# Swap by swap: a minibinder against ribosomal protein bL21

The target is bacterial large ribosomal subunit protein bL21.

Target sequence: MEAIVRADGRQLRLVEGQEFEVNRIEGEPGDIVDLDVMMVLDGPSVTVGTPLVEGAKVRARITQHGRAPKLVFMKYKNKVRYRRKFGHRQPVTRLVVESITKG

Starting binder: PGPIEMFIELAEEYEEYFPVLKDMKRLLKKIKKGGKLTPETREELIQITMKLQDLSEDEIRPHRAAYIRALELPDRVAKENQ

The predicted pose of the binder on its target:
Amino acid sequence: MEAIVRADGRQLRLVEGQEFEVNRIEGEPGDIVDLDVMMVLDGPSVTVGTPLVEGAKVRARITQHGRAPKLVFMKYKNKVRYRRKFGHRQPVTRLVVESITKG
Amino acid sequence: PGPIEMFIELAEEYEEYFPVLKDMKRLLKKIKKGGKLTPETREELIQITMKLQDLSEDEIRPHRAAYIRALELPDRVAKENQ
């Protein structure tokens, strides 16, 4: 059984036990986060929310906070900035899907 | 007419307002020609539905009834073409 949720302006397709990352959210490792469900895929069945599937929930546990892999970004500006390379690493929260309830 | 033809007609009427419905129409004709929902066409239907769910409120509001009917499609097709 899969659920589609929205996080960070994008849709995530999740199954129980799946690890995933979102932009940093408040909470500590071990905390449970309930995610609203936009679609449930259960075998041949497809349930679509308008926008949410009522009663459906994804429960995810925070496993850790961290930073995403470095995004190498080079821009040509004035010569001073060209001598200094920097990378942006997005603060993220890693979670695991504990359960999907279809309502 | 059957559910697939009803949704094709919906798409033809509203594709000007929801361009993603052009993709939906193409898919529905493919499903009708094949006579069944295959794993491949089911996945295409899911992806098109996700695109519909990504529309903004400003895009939806003038034609909300048609939008809601378009979102009913995957469940109706799954039940009637299994």

All structures and binding outcomes described here are computed predictions, and none is a measurement.

1. Is R42M+E43K+D75E positive, negative or null for predicted affinity? Result: Strongly negative, so the starting binder remains the working design. The candidate cannot be placed reliably on the target. Before the swaps, binder R42 hydrogen-bonds to the target's G43 backbone, and binder E43 forms a salt bridge with target R13. Lysine would face that arginine with a like charge, one plausible cause of the drop.

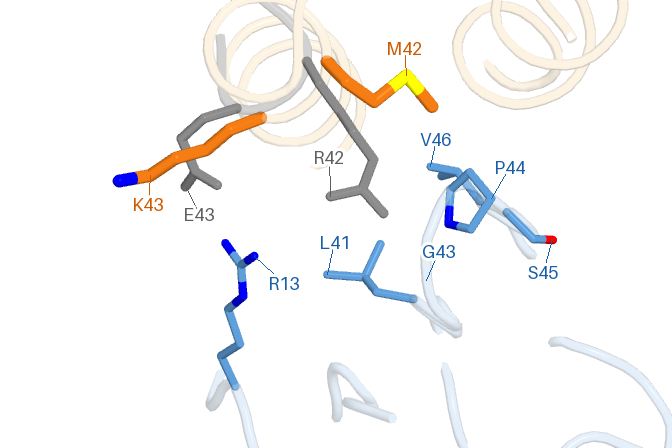
R42M+E43K overlaid on the earlier pose near target R13 and G43, with old side chains gray, new ones orange and target residues blue. These views use one predicted model apiece and draw its polar contacts as dashes; some don't hold up in repeat predictions, and the text doesn't count them.

2. Would K22R+D75A make predicted binding worse or better? Result: Better, and this becomes the working design. On binder helix 5, D75 only grazes target V46, whereas alanine rests against target V48, a nonpolar pairing that may help. Binder R42 and I46 gain contacts while P74 loses some. Position 22 makes no lasting contact either way.

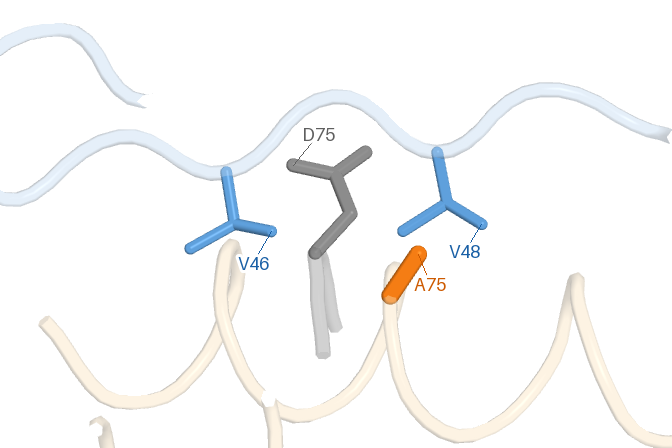
D75A beside target V46 and V48.

3. Should E43K+Q47Y+L71K be considered a downgrade? Result: Yes, a large predicted downgrade, with no dependable bound structure. The salt bridge to target R13 is again removed, and binder L71, which lies against target V48 and T50, becomes charged. Either could be costly. Binder Q47 has only a marginal contact with target R13 to lose.

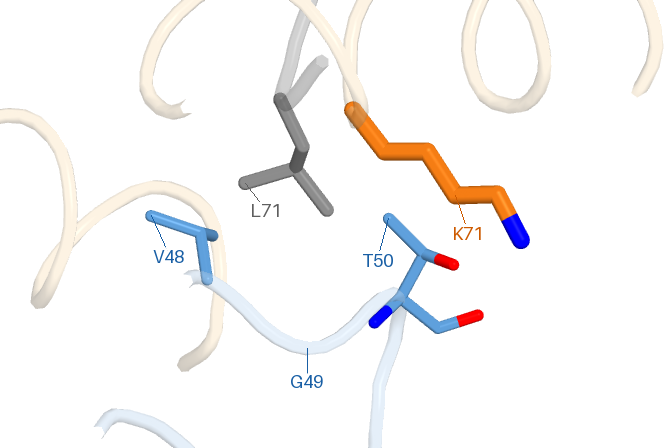
L71K overlaid on the earlier pose near target V48, G49 and T50.

4. Does K30R+Q53L+A75D improve the fit to the target? Result: Yes, predicted binding improves greatly, and all three swaps carry forward. On binder helix 3, leucine gives up glutamine's hydrogen bonds to the target backbone at M38 and G49. It sits against target M38 and P51, whose nonpolar side chains probably suit it. The restored D75 meets target T47 and hydrogen-bonds to the V48 backbone, so it may share the credit. Binder position 30 stays off the interface.

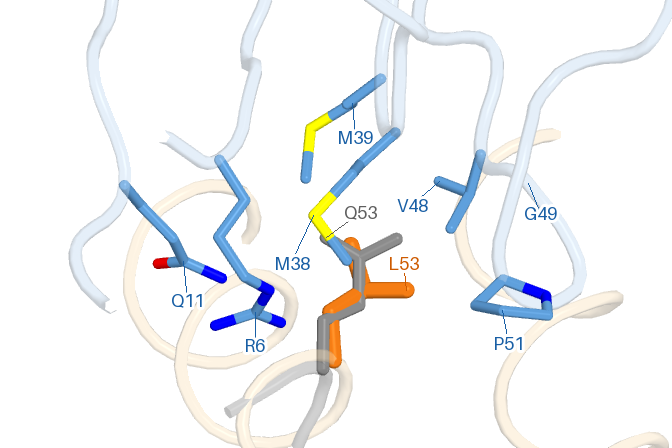
Q53L among target R6, M38, G49 and P51.

5. How does M50G+L71H rate for predicted affinity: positive, negative or null? Result: Strongly negative, and no reliable complex emerges. Glycine removes the side chain that covers target I4 and Q11, and it may also loosen helix 3. Histidine puts a more polar group where leucine meets target T50. The two effects cannot be separated.

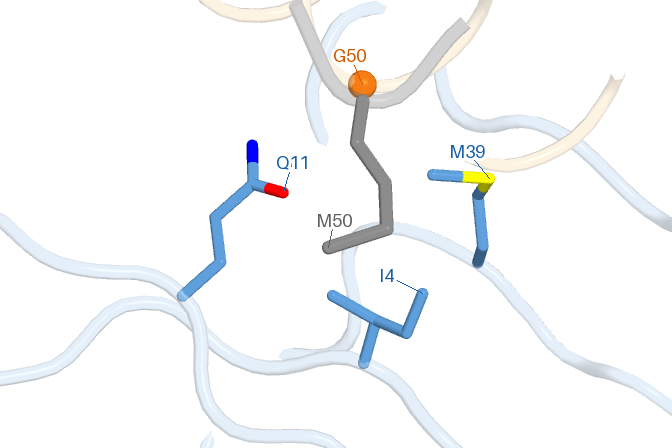
M50G near target I4, Q11 and M39.

6. Is K51R+L55I+D58E expected to bind worse or better? Result: Neither, so the working design stands. None of these binder positions holds a steady contact before or after, which probably explains why conservative swaps are tolerated. Binder D54 loses its contact with target Q11 at no evident cost.

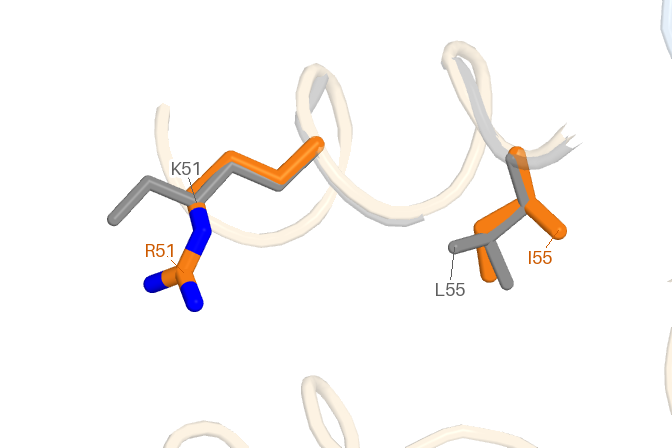
K51R+L55I, with no target residue near enough to draw.

7. Is R42F+E72L+D75S a step down from the working design? Result: Yes, a predicted downgrade. Phenylalanine lies against target P44 and V46 but cannot replace arginine's hydrogen bonds to the target's G43 and S45 backbone. Serine likewise loses aspartate's bond to the target's V48 backbone, while position 72 still just brushes target T50. The added nonpolar contacts seem not to repay the lost polar ones.

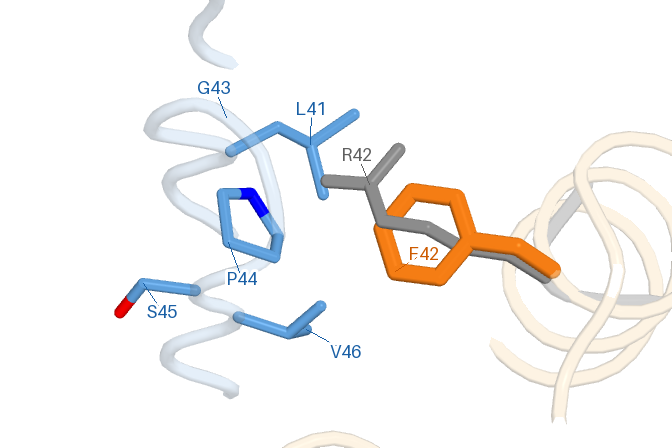
R42F beside target G43, P44, S45 and V46.

8. Does R42W+L53F improve complementarity with the target? Result: No, predicted binding worsens sharply, and the binder's placement becomes uncertain. Tryptophan is unlikely to reproduce arginine's hydrogen bonds to the target backbone, and phenylalanine may be too bulky for leucine's place against target M38 and P51.

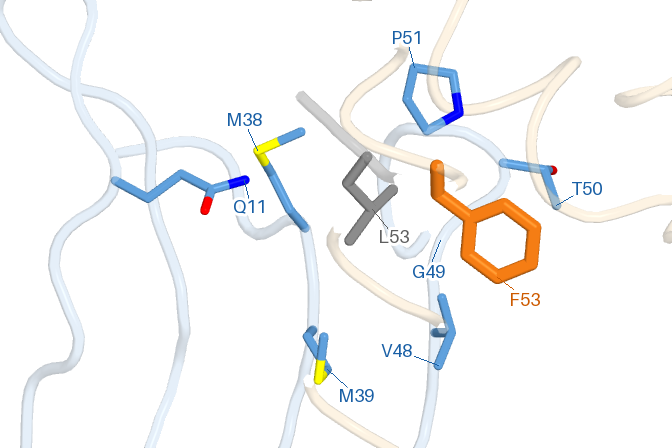
L53F overlaid on the earlier pose near target M38, M39 and P51.

9. Is the expected effect of R42V+E43K+T49I positive, negative or null? Result: Strongly negative, with no trustworthy bound arrangement. Valine's side chain cannot hydrogen-bond to the target backbone, and lysine reverses the charge facing target R13. Isoleucine adds bulk where binder T49 meets target M39 and V48, but the other swaps obscure its effect.

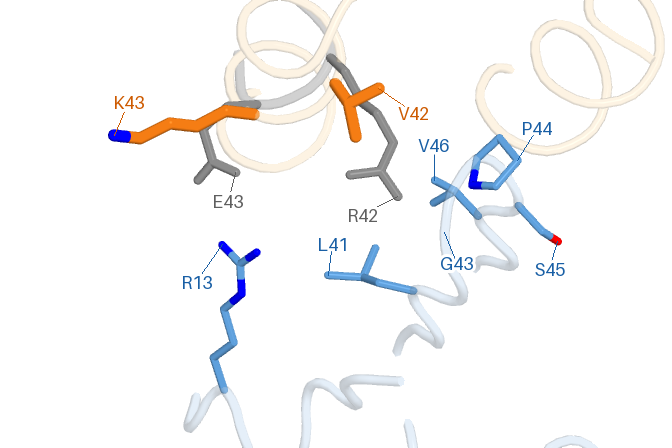
R42V+E43K near target R13, G43 and S45.

10. Would E43Q+E72D make modelled binding worse or better? Result: Much worse. Glutamine still hydrogen-bonds to target R13, but without a charge it forms no salt bridge. Binder position 72 only skims target T50 with either acid. Although E43Q is not tested alone, this suggests that the negative charge at 43 matters.

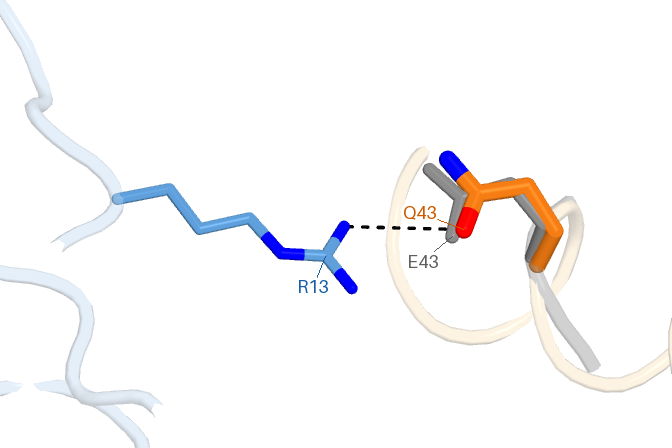
E43Q facing target R13.

11. Should M50Y+D54L+D75I count as a downgrade? Result: Yes, a large predicted one. Tyrosine keeps the contacts with target I4 and Q11, reaches M39 and hydrogen-bonds to the target backbone at R10 and Q11. However, leucine loses the salt bridge to target R6, and isoleucine trades the bond to the target's V48 backbone for nonpolar contacts. These polar losses may outweigh the gains, or tyrosine may itself fit poorly.

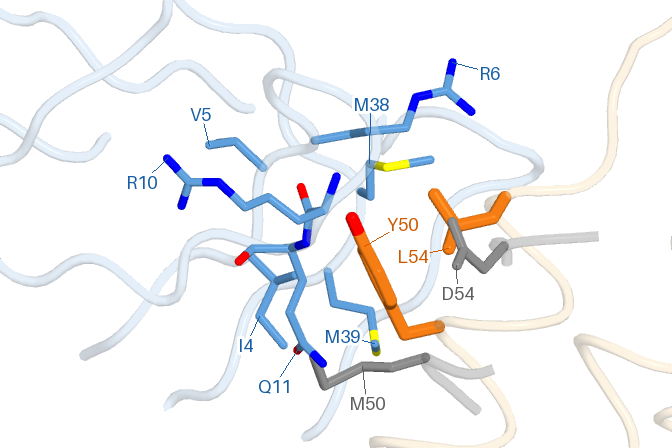
M50Y+D54L near target I4, R6, Q11 and M39.

12. Does R42Q+L53Q give a better match to the target? Result: No, predicted binding worsens greatly. Binder Q42 still hydrogen-bonds to the target backbone, now at G43 and P44, but lacks arginine's charge and reach. Binder Q53 regains bonds to the target's M38 and G49 backbone and loses contact with P51. Both remain well engaged, so the contacts do not fully explain the size of the drop.

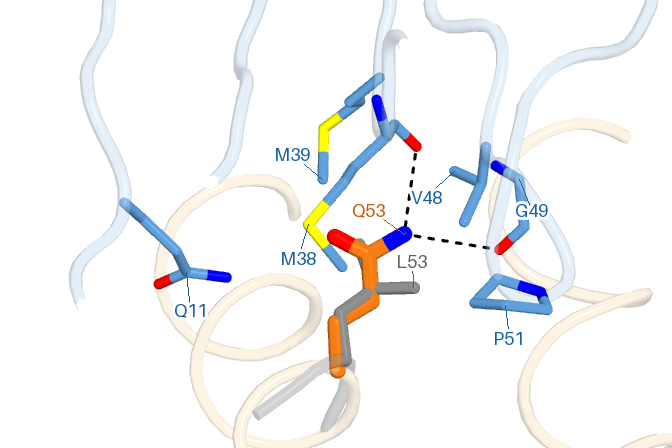
L53Q among target M38, G49 and P51.

13. Does L53A+E72I+Q82A rate as positive, negative or null for predicted affinity? Result: Strongly negative, and the candidate finds no convincing position on the target. Alanine is probably too short to fill leucine's space against target M38 and P51. Binder E72 and Q82 only graze target T50 and P44, respectively, making them less likely causes.

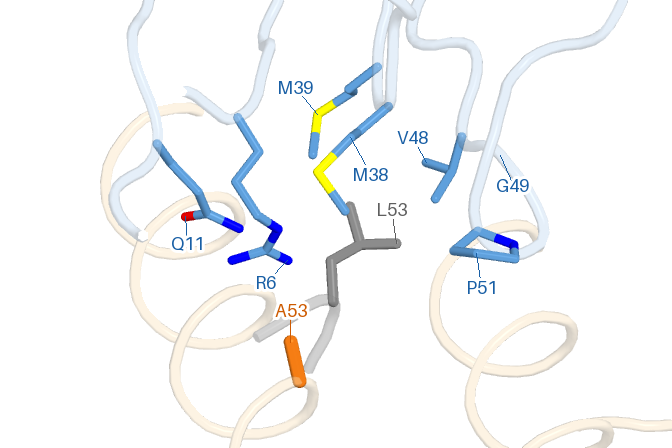
L53A overlaid on the earlier pose near target R6, M38 and P51.

14. Would I48K+K51R+P74I leave predicted binding worse or better? Result: Better, and this becomes the working design. Binder positions 48 and 51 make no lasting contact, and I74 touches target V48 less than proline does, so direct contacts do not explain the gain. Replacing a proline may steady helix 5. Elsewhere, binder R42 gains contact with target V46, though it also nears the like-charged R13, and binder I46 reaches target M39.

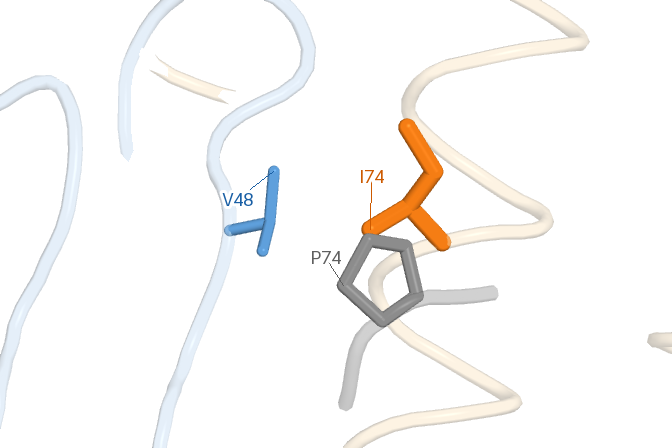
P74I beside target V48.

15. Is G2S+L53Q+D75N a downgrade? Result: No, it is predicted to be a lateral move, and it is not kept. Glutamine loses contact with target M39 and P51 but hydrogen-bonds to the target's M38 and G49 backbone. Asparagine preserves the bond to target V48, and position 2 stays off the interface. A new hydrogen bond from binder K79 to target T47 may offset any loss. Set beside candidate 12, this suggests that L53Q is tolerable in some surroundings.

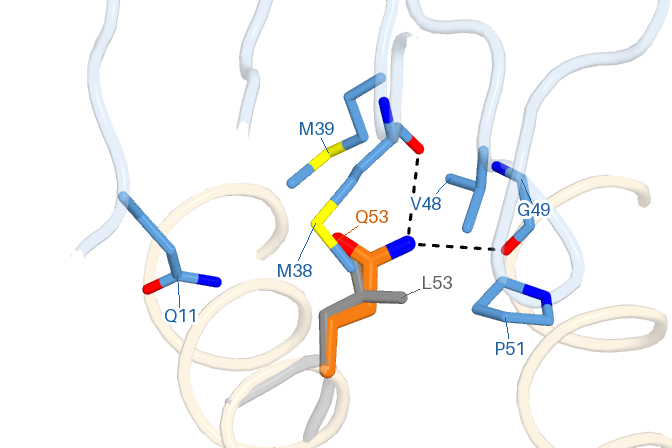
L53Q near target M38, M39, G49 and P51.

16. Does R30K+I46V improve complementarity at the interface? Result: No, predicted binding is about unchanged, and the working design stands. Valine reaches the same target residues as isoleucine, M39, L41 and V46, so the smaller branched side chain appears sufficient. Binder position 30 still makes no steady contact. Binder R42 loses some bonds to the target backbone but also moves away from target R13, changes that may cancel.

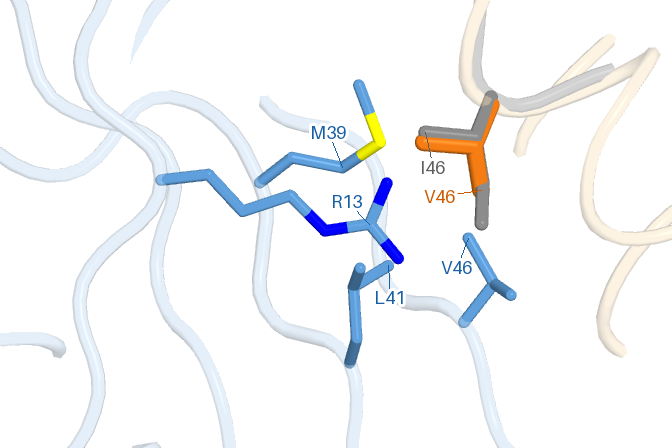
I46V against target M39, L41 and V46.

The best design overall is candidate 14, predicted to bind far better than the start and with a confidently modelled interface. It carries K22R+K30R+I48K+K51R+Q53L+P74I.

Final binder: PGPIEMFIELAEEYEEYFPVLRDMKRLLKRIKKGGKLTPETREELIQKTMRLLDLSEDEIRPHRAAYIRALELIDRVAKENQ

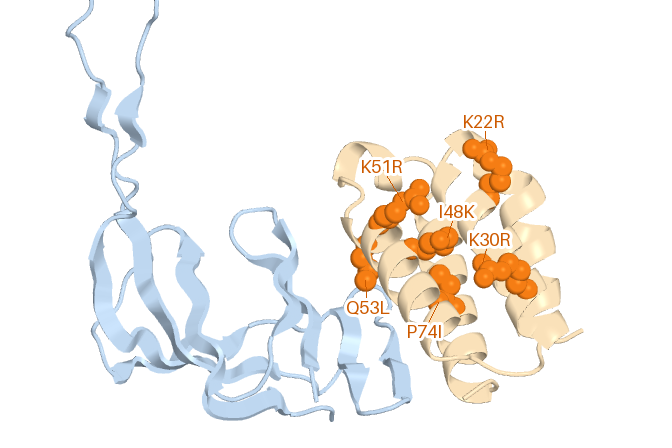
The final complex, with the target pale blue, the binder pale orange and side chains that differ from the start as orange spheres.

The predictions favor a largely nonpolar center on binder helix 3. It has isoleucine or valine at 46 against target M39, L41 and V46, threonine at 49 against target M39 and V48, and methionine at 50 against target I4 and Q11. Leucine at 53 meets target M38, M39 and P51, though glutamine can serve in some settings. Around this center, they favor acids at binder 43 and 54 to pair with target R13 and R6, and arginine at 42 to bond with the target backbone from G43 to S45. On helix 5, they favor leucine at 71 against target V48, T50 and P51, and aspartate or asparagine at 75 for the target's V48 backbone, though alanine there also appears in an improved candidate.

Because swaps always come in groups, each preference is an inference. The predictions argue against neutralizing or reversing the two acids, replacing R42, putting glycine at 50, making 53 much smaller or larger, and making 71 polar.